# A helical minibinder against a Nudix hydrolase domain

The starting design was a 65-residue minibinder that laid its second and third helices across a patch of strands, helix and loop on its target, a Nudix hydrolase domain-containing protein from Alphaproteobacteria.

Target sequence: MAPTKKKAVRKAKNGERIRQVAAIPFRLGAAGDFEVMLVTSRTTRRFIVPKGWPMKGKSGRRAAMIEAREEAGVLGKTLKEPAGTYSYWKRLENGFIRVDVIVYLLEVTKELSNWQEAESRQRAWLAPEDAALLIDEPDLSTLLRDLKLPQAESAGGL

Starting binder sequence: DKKIKILIETLANILKKELKEMGVNDPEEIEKLVRIFKKMAEQKKGDLEELLEAFVESVKEKKKQ

Structure prediction before any mutation:
Amino acid sequence: MAPTKKKAVRKAKNGERIRQVAAIPFRLGAAGDFEVMLVTSRTTRRFIVPKGWPMKGKSGRRAAMIEAREEAGVLGKTLKEPAGTYSYWKRLENGFIRVDVIVYLLEVTKELSNWQEAESRQRAWLAPEDAALLIDEPDLSTLLRDLKLPQAESAGGL
Amino acid sequence: DKKIKILIETLANILKKELKEMGVNDPEEIEKLVRIFKKMAEQKKGDLEELLEAFVESVKEKKKQ
């Protein structure tokens, strides 16, 4: 069990909330339409957004950017304010823990053709309302369904 | 190129059958889900059958909600 999972199990047993961060990568597509990227989970093969544990010494925005690069092979800049939150049940060997996820929008400036998890994950651009149909978590599905194209000045802010 | 489009159409027809088997009977919903699948398949160069499986499982999970 990875050290982060051991810490999450201990916190869950103590009644503490477990937190992750996520990035919703976005772009204007070829026809100028607003698109977001989904990736598949390595273990469950379900559609998710890039996400991971907080990183010591790094902001949530920075951690979300790193997860997007590693899992989805995209580079860009996160918006300053979170886009929202969602929760899910994470299966462990001895039960489930509740994980709260803080979500940041990430304006994609470059897509890599090779990236760390390219061989274990698929990725695809979709309209946000279409992506919402494939997402298991109700709050994330709602967040995607209600998502509006950010103004360029907001997307460019670091 | 033509062979890839035929494969995508074949997999899309399989998706339609899977959707009906899991209880998705609204023609407009079926067509929407098929369109989404085709858009994803057109972006993928690799294993389209794995993509179909992931897509079917996501729809099946949403039906449980």

Every structure and effect described here came from computational prediction, not from measurement.

On binder helix 2, Met40 nestled among target Phe47, Ala124, Leu126 and Leu134, while Lys32 and Ile36 rested against target Leu133 and Asp130, respectively. On helix 3, Leu51, Ala54, Phe55 and Ser58 together covered target Phe47 and Leu134. Polar links surrounded this nonpolar center, including salt bridges from binder Lys39 to target Glu35 and from binder Glu50 to target Arg45. Each new design was made from, and compared with, the best one so far, called the incumbent.

## The central patch and its rim

The first design combined Lys32 to Leu, Glu50 to Leu, Ser58 to Glu and Glu61 to Asp, and it ranked far worse than the start. The binder adopted another pose, in which none of these positions kept a steady contact. Ser58 had fitted against target Phe47 and Leu134 and hydrogen-bonded to the latter's backbone. A larger, charged glutamate plausibly suited that spot poorly, although its effect could not be separated from those of the other mutations.

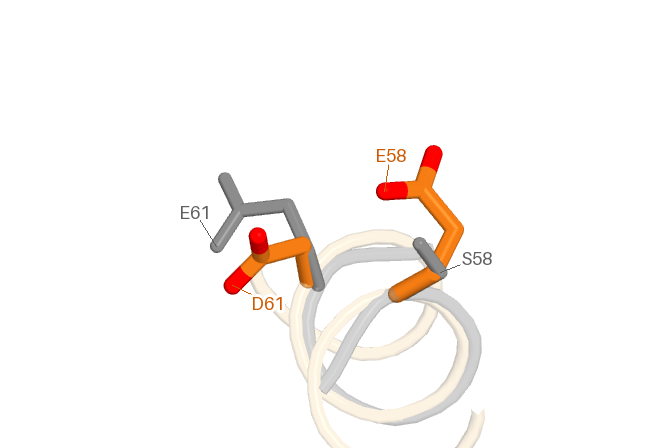
Ser58 to Glu and Glu61 to Asp, with the old binder laid onto the new pose, old side chains in gray and new ones in orange; target residues, blue in other views, are too distant to be drawn. The close-ups each come from a single predicted structure, whose polar contacts are dashed; a bond that most other predictions lack is treated as absent in the text.

Changing Leu51 to Arg sharply decreased predicted affinity. The leucine had lain against target Phe47 and Gln122. Arginine kept the Gln122 contact and added a hydrogen bond to the backbone of target Arg123, but left the aromatic ring. A new hydrogen bond was thus no guarantee of a better interface.

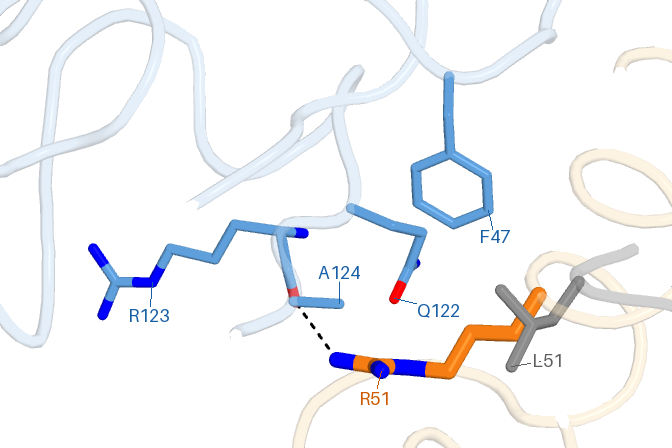
Leu51 to Arg, beside target Phe47, Gln122, Arg123 and Ala124.

The mutation Leu33 to Ile was strongly disfavored by the calculation. Leu33 had only grazed target Leu133, yet the variant could not be placed reliably on the target. So marginal a contact does not explain the result. Isoleucine branches closer to the backbone and may have disturbed the packing of the binder's own helices.

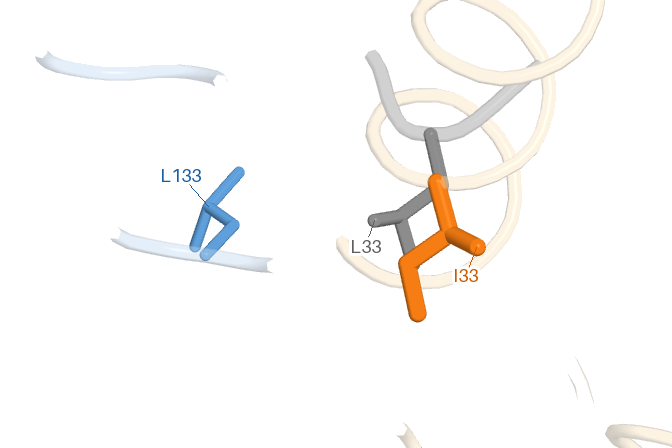
Leu33 to Ile, shown with target Leu133.

A design carrying Lys32 to Gln, Ile36 to Arg, Leu51 to Asp and Lys62 to Thr ranked worse. It sat differently, and the mutated positions all lost their hold on the target. Among the losses were the hydrogen bonds from Lys62 to target Ser141 and to the backbone of target Ala132 and Ile135. Replacing the nonpolar residues at 36 and 51 with charged ones may have made the original face harder to bury.

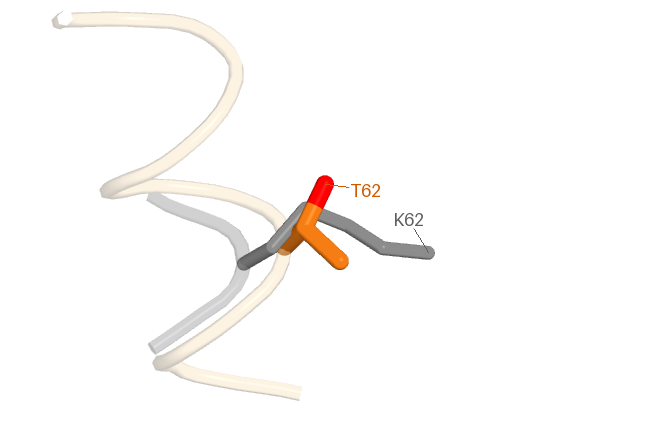
Lys62 to Thr, with the old binder laid onto the new pose and no target residue near enough to draw.

With Leu51 to Lys, predicted affinity was essentially unchanged, and the start remained the incumbent. Like arginine, lysine stayed against target Gln122 and gave up target Phe47, so losing the ring contact could not by itself account for the arginine result. Elsewhere, binder Asp47 gained a backbone hydrogen bond to target Gln122 and binder Glu50 settled against the same residue. Binder Met40 and Lys62, however, lost contact with target Leu134 and Leu133, respectively, and binder Lys45 approached the like charge of target Arg123. These shifts may have roughly canceled.

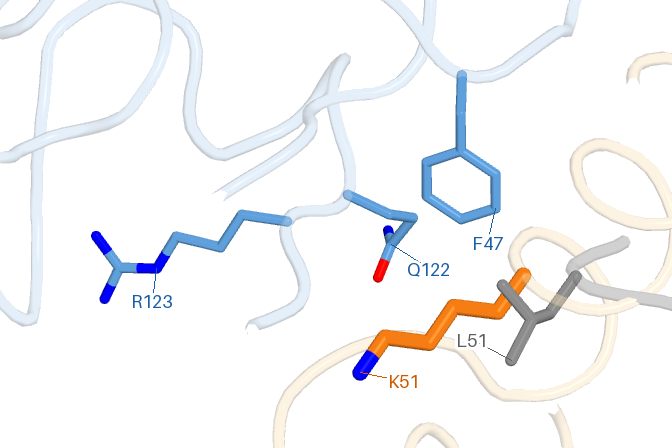
Leu51 to Lys, beside target Phe47, Gln122 and Arg123.

Together, Lys32 to Gly, Lys39 to His, Met40 to Phe and Glu50 to Leu caused a large drop in predicted affinity. No dependable pose emerged. The mutations removed the charges that had paired with target Glu35 and Arg45, put a rigid ring where flexible methionine had fitted, and introduced glycine, which tends to destabilize helices. Any of these could have contributed.

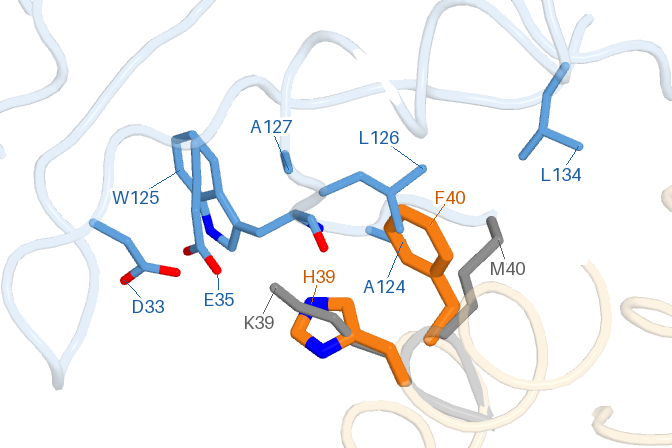
Met40 to Phe and Lys39 to His, laid onto the earlier pose near target Glu35, Ala124, Trp125, Leu126 and Leu134.

The combination of Ile36 to Asn, Leu51 to Thr, Phe55 to Asp and Gln65 to Tyr ranked much worse. The binder shifted to a pose in which none of the new side chains engaged the target consistently. Ile36, Leu51 and Phe55 had all supplied nonpolar surface, the last against target Leu134. Their smaller, more polar replacements probably offered less reward for excluding water.

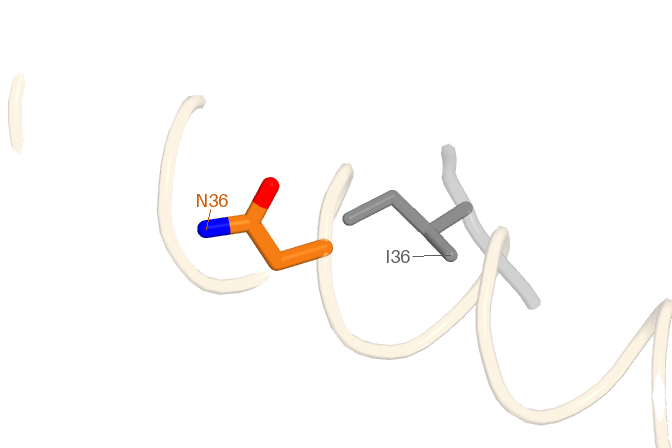
Ile36 to Asn, with the old binder superimposed on the new pose and no target residue within drawing range.

When Lys39 to Ile, Gln43 to Leu, Glu50 to His and Leu51 to Ile were made together, the calculation heavily disfavored the design. Its placement was too uncertain for new contacts to be read. Gln43 had hydrogen-bonded to the backbone of target Trp125, which a leucine side chain cannot do, and the binder's partners for target Glu35 and Arg45 were again removed. Loss of these polar links was a possible cause.

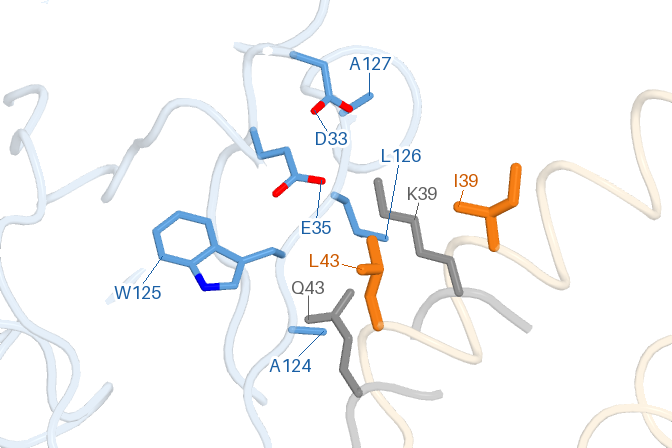
Gln43 to Leu and Lys39 to Ile, laid onto the earlier pose near target Glu35, Ala124, Trp125 and Leu126.

## Along helix 3 to the C terminus

Mutating Gln65 to Arg decreased predicted affinity. The terminal glutamine had formed a hydrogen bond to the backbone of target Asp136, whereas arginine found no lasting partner, despite the acidic residues in that part of the target. The lost bond may explain the decline.

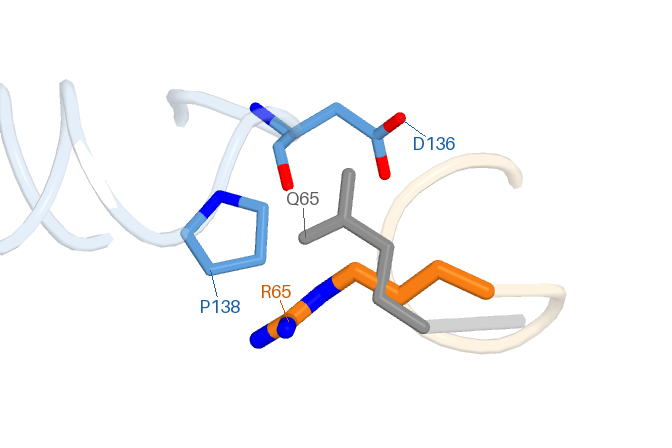
Gln65 to Arg near target Asp136 and Pro138, with the old binder laid onto the new pose.

The design with Ala54 to Glu ranked far below the incumbent. Alanine had placed its methyl group against target Phe47. Glutamate kept that contact, reached target Thr40, formed a salt bridge with target Arg45 and hydrogen-bonded to target Gln122, while binder Glu61 lost its contact with target Asp136. The added interactions looked attractive, but fitting a longer, charged side chain into this space probably cost more than they returned.

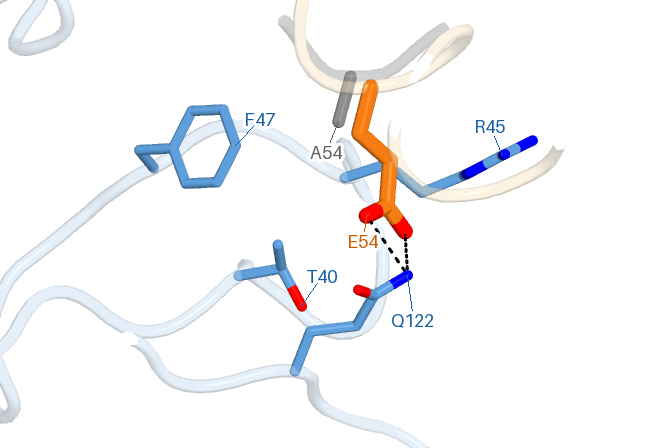
Ala54 to Glu, among target Thr40, Arg45, Phe47 and Gln122.

Introducing Ile36 to Arg, Gln43 to Phe, Glu61 to Trp and Lys62 to Val lowered predicted affinity steeply. The calculation gave no trustworthy arrangement of the two chains. Side chains that had hydrogen-bonded to the target were removed at 43 and 62, and bulky ones were added where the binder had met target Asp130, Trp125 and Asp136. No single mutation could be blamed.

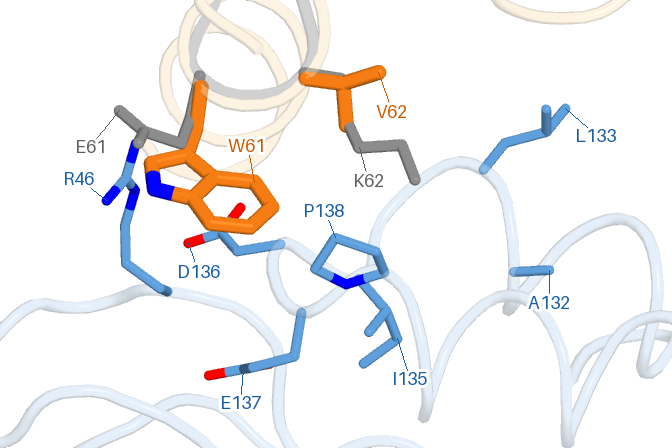
Lys62 to Val and Glu61 to Trp, laid onto the earlier pose near target Arg46, Leu133, Ile135 and Asp136.

## Helix 2 and target Asp130

Replacing one basic residue with another, Lys32 to Arg, increased predicted affinity. Arginine preserved the contact that lysine had made with target Leu133 and added a salt bridge to target Asp130. Its longer reach and broad guanidinium group probably let it meet the carboxylate while still lying against the leucine. This design became the incumbent, and Arg32 was carried forward.

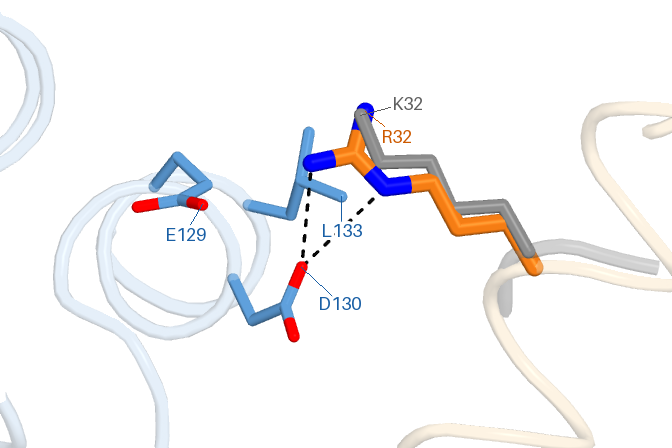
Lys32 to Arg, beside target Glu129, Asp130 and Leu133.

On that background, Ile36 to Arg, Met40 to Tyr, Asp47 to Thr and Leu51 to Gln were, as a group, strongly disfavored. The pose changed, leaving the mutated positions without stable target contacts. Met40 had occupied the nonpolar patch around target Phe47 and Leu134, where tyrosine's ring and hydroxyl may have been hard to accommodate. The accompanying mutations left that explanation uncertain.

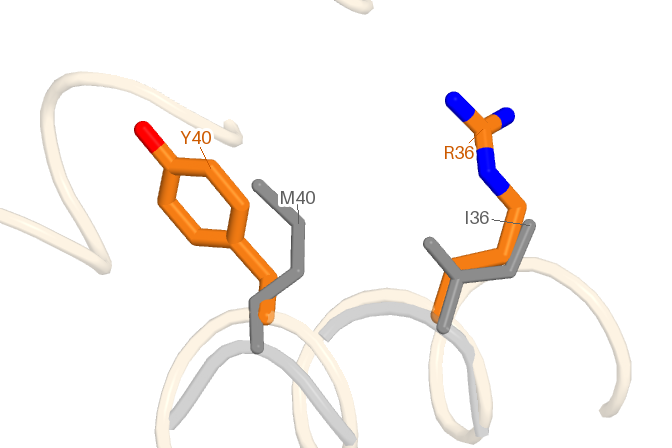
Met40 to Tyr and Ile36 to Arg, with the old binder laid onto the new pose and no target residue close enough to show.

## From target Gln122 to the Asp136 loop

Another design combined Glu50 to Arg, Ala54 to Ser, Glu61 to Met and Lys62 to Val, and it ranked better. In the incumbent, Glu50 had hydrogen-bonded to target Gln122; arginine lay against that residue instead. Ser54 retained alanine's contact with target Phe47 and added a hydrogen bond to the backbone of target Arg45, with little extra bulk. Met61 stayed against target Asp136 without glutamate's like charge, though it no longer touched target Arg46. Val62 gave up lysine's hydrogen bonds, removed a positive charge near target Arg145, and fitted against target Leu134, Ile135 and Asp136.

The neighbors adjusted as well. Binder Asp47 and Leu51 gained backbone hydrogen bonds to target Gln122, while binder Lys44 lost its hydrogen bond there. Leu51 also came away from target Phe47, and binder Glu57 stopped leaning on target Arg46. Relief of charge repulsion and new nonpolar packing were plausible reasons for the gain, but the credit belonged to the set. All four mutations joined Arg32 in the new incumbent.

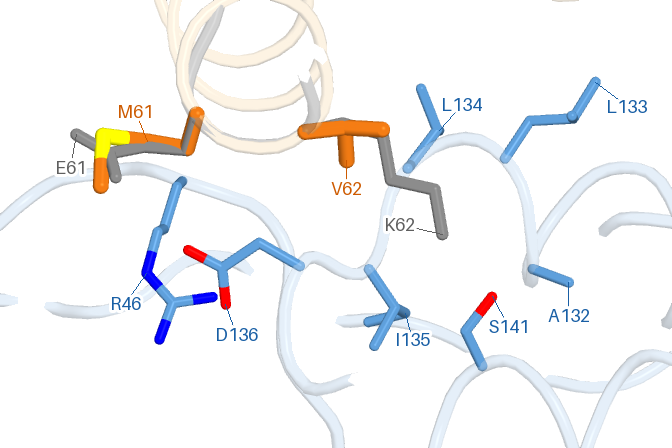
Lys62 to Val and Glu61 to Met, with target Arg46, Leu134, Ile135, Asp136 and Ser141.

After Met40 to Phe, Asp47 to Arg, Arg50 to Gln and Leu51 to Phe, predicted affinity fell greatly. Phe40 touched target Ala124 and Leu126 but lost methionine's contacts with target Phe47 and Leu134, and Gln50 only skimmed the surface. Meanwhile, binder Arg47 hydrogen-bonded to the backbone of target Ala118, Glu119 and Arg121, and Phe51 met target Phe47, Gln122 and Ala124. A poorer fit at position 40 may have outweighed these additions, although that mutation was not tested alone.

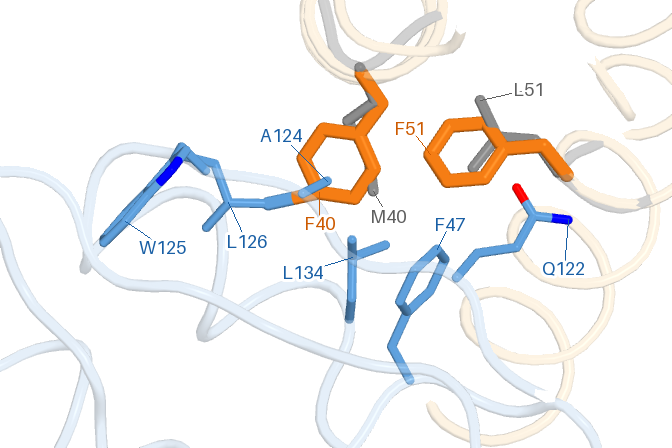
Met40 to Phe and Leu51 to Phe, among target Phe47, Gln122, Ala124, Leu126 and Leu134.

## Around target Leu133 and Phe47

The mutation Leu33 to Tyr left the ranking about the same and was not kept. Tyrosine, like leucine, merely brushed target Leu133. Tolerance of this large ring suggested that the earlier difficulty with isoleucine lay in its shape near the backbone, since position 33 offered the target little with either leucine or tyrosine.

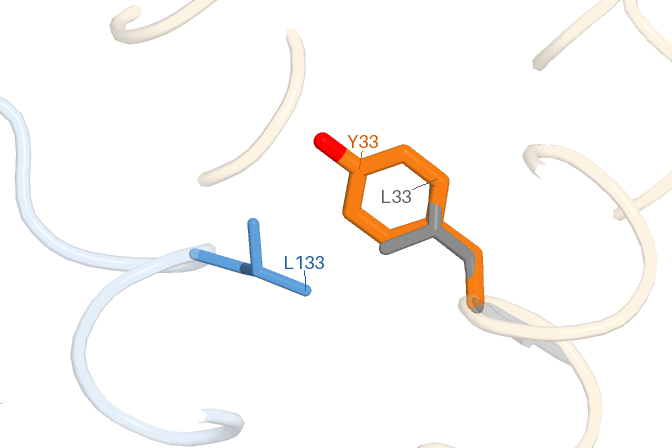
Leu33 to Tyr, shown with target Leu133.

A design with Arg32 to Gly, Leu33 to Lys, Leu51 to Ser and Phe55 to His ranked far worse. Its position on the target could not be assigned with confidence. Glycine removed the side chain that had bridged to target Asp130, while the other mutations made hydrophobic positions more polar, including the one covering target Leu134. Both the interface and the binder's own fold may have suffered.

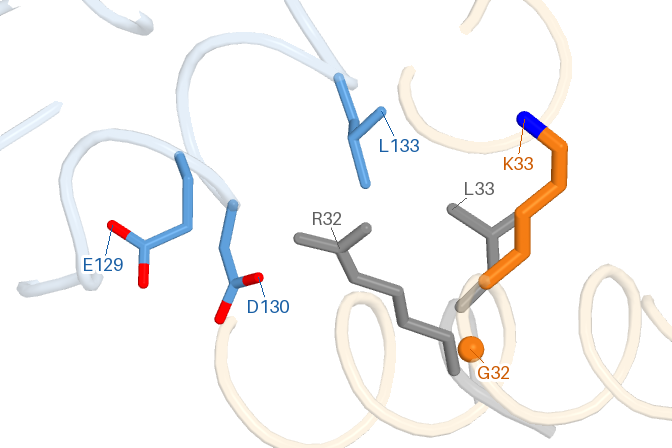
Arg32 to Gly and Leu33 to Lys, laid onto the earlier pose near target Glu129, Asp130 and Leu133.

On its own, Ser54 to Gln was strongly disfavored by the calculation. Glutamine reached target Thr40 and Arg45 and hydrogen-bonded to target Gln122, but it lost serine's contact with target Phe47 and its bond to the Arg45 backbone. Binder Asp47 and Leu51 lost their backbone bonds to target Gln122, and binder Arg50 its packing there, although binder Lys39 regained its salt bridge with target Glu35. Because neutral glutamine fared poorly just as glutamate had, excess length was a likelier common cause than charge.

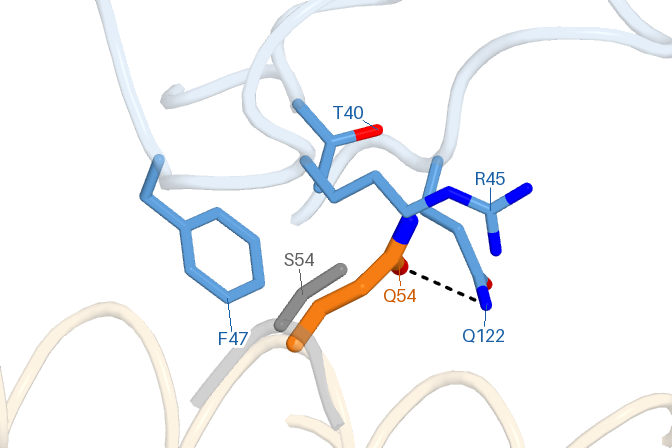
Ser54 to Gln, among target Thr40, Arg45, Phe47 and Gln122.

## The interface as a whole

The best design carried Lys32 to Arg, Glu50 to Arg, Ala54 to Ser, Glu61 to Met and Lys62 to Val. It ranked far better than the start, and its interface was predicted with confidence.

Final binder sequence: DKKIKILIETLANILKKELKEMGVNDPEEIERLVRIFKKMAEQKKGDLERLLESFVESVKMVKKQ

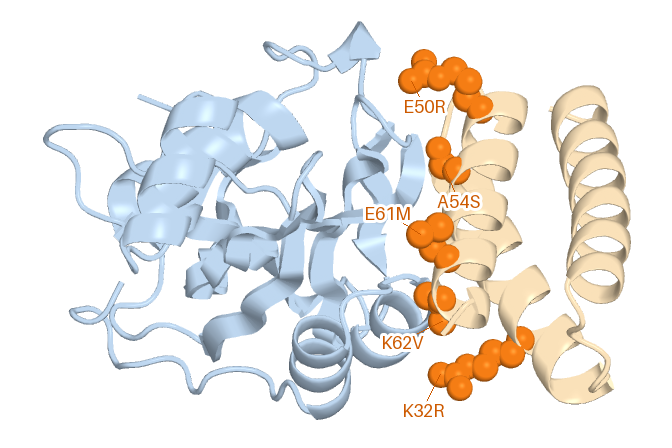
The whole final complex, with the target in pale blue, the binder in pale orange and the side chains that differ from the start as orange spheres.

Against this target, the predictions favored a nonpolar center, with flexible Met40 among target Phe47, Ala124, Leu126 and Leu134, and Phe55 against that last leucine. Where helix 3 ran close to the target, they favored small side chains: Ser54 and Ser58 hydrogen-bonded to the backbone of target Arg45 and Phe47, respectively.

At the rim, the clearest preference was for arginine at 32, which joined binder Arg35 in pairing with target Asp130 while binder Ile36 packed alongside. Binder Gln43 held the backbone of target Trp125, binder Glu53 paired with target Arg45, and binder Lys44, Asp47, Arg50 and Leu51 gathered around target Gln122. Near target Asp136, uncharged Met61 and Val62 were favored as part of a set.

The predictions argued against long polar side chains at 54, isoleucine at 33, and arginine at 65 or 51, although lysine was tolerated at 51. Aromatic rings at 40 and polar replacements at 36 or 55 appeared only in disfavored combinations, which gave a less certain reason to avoid them too.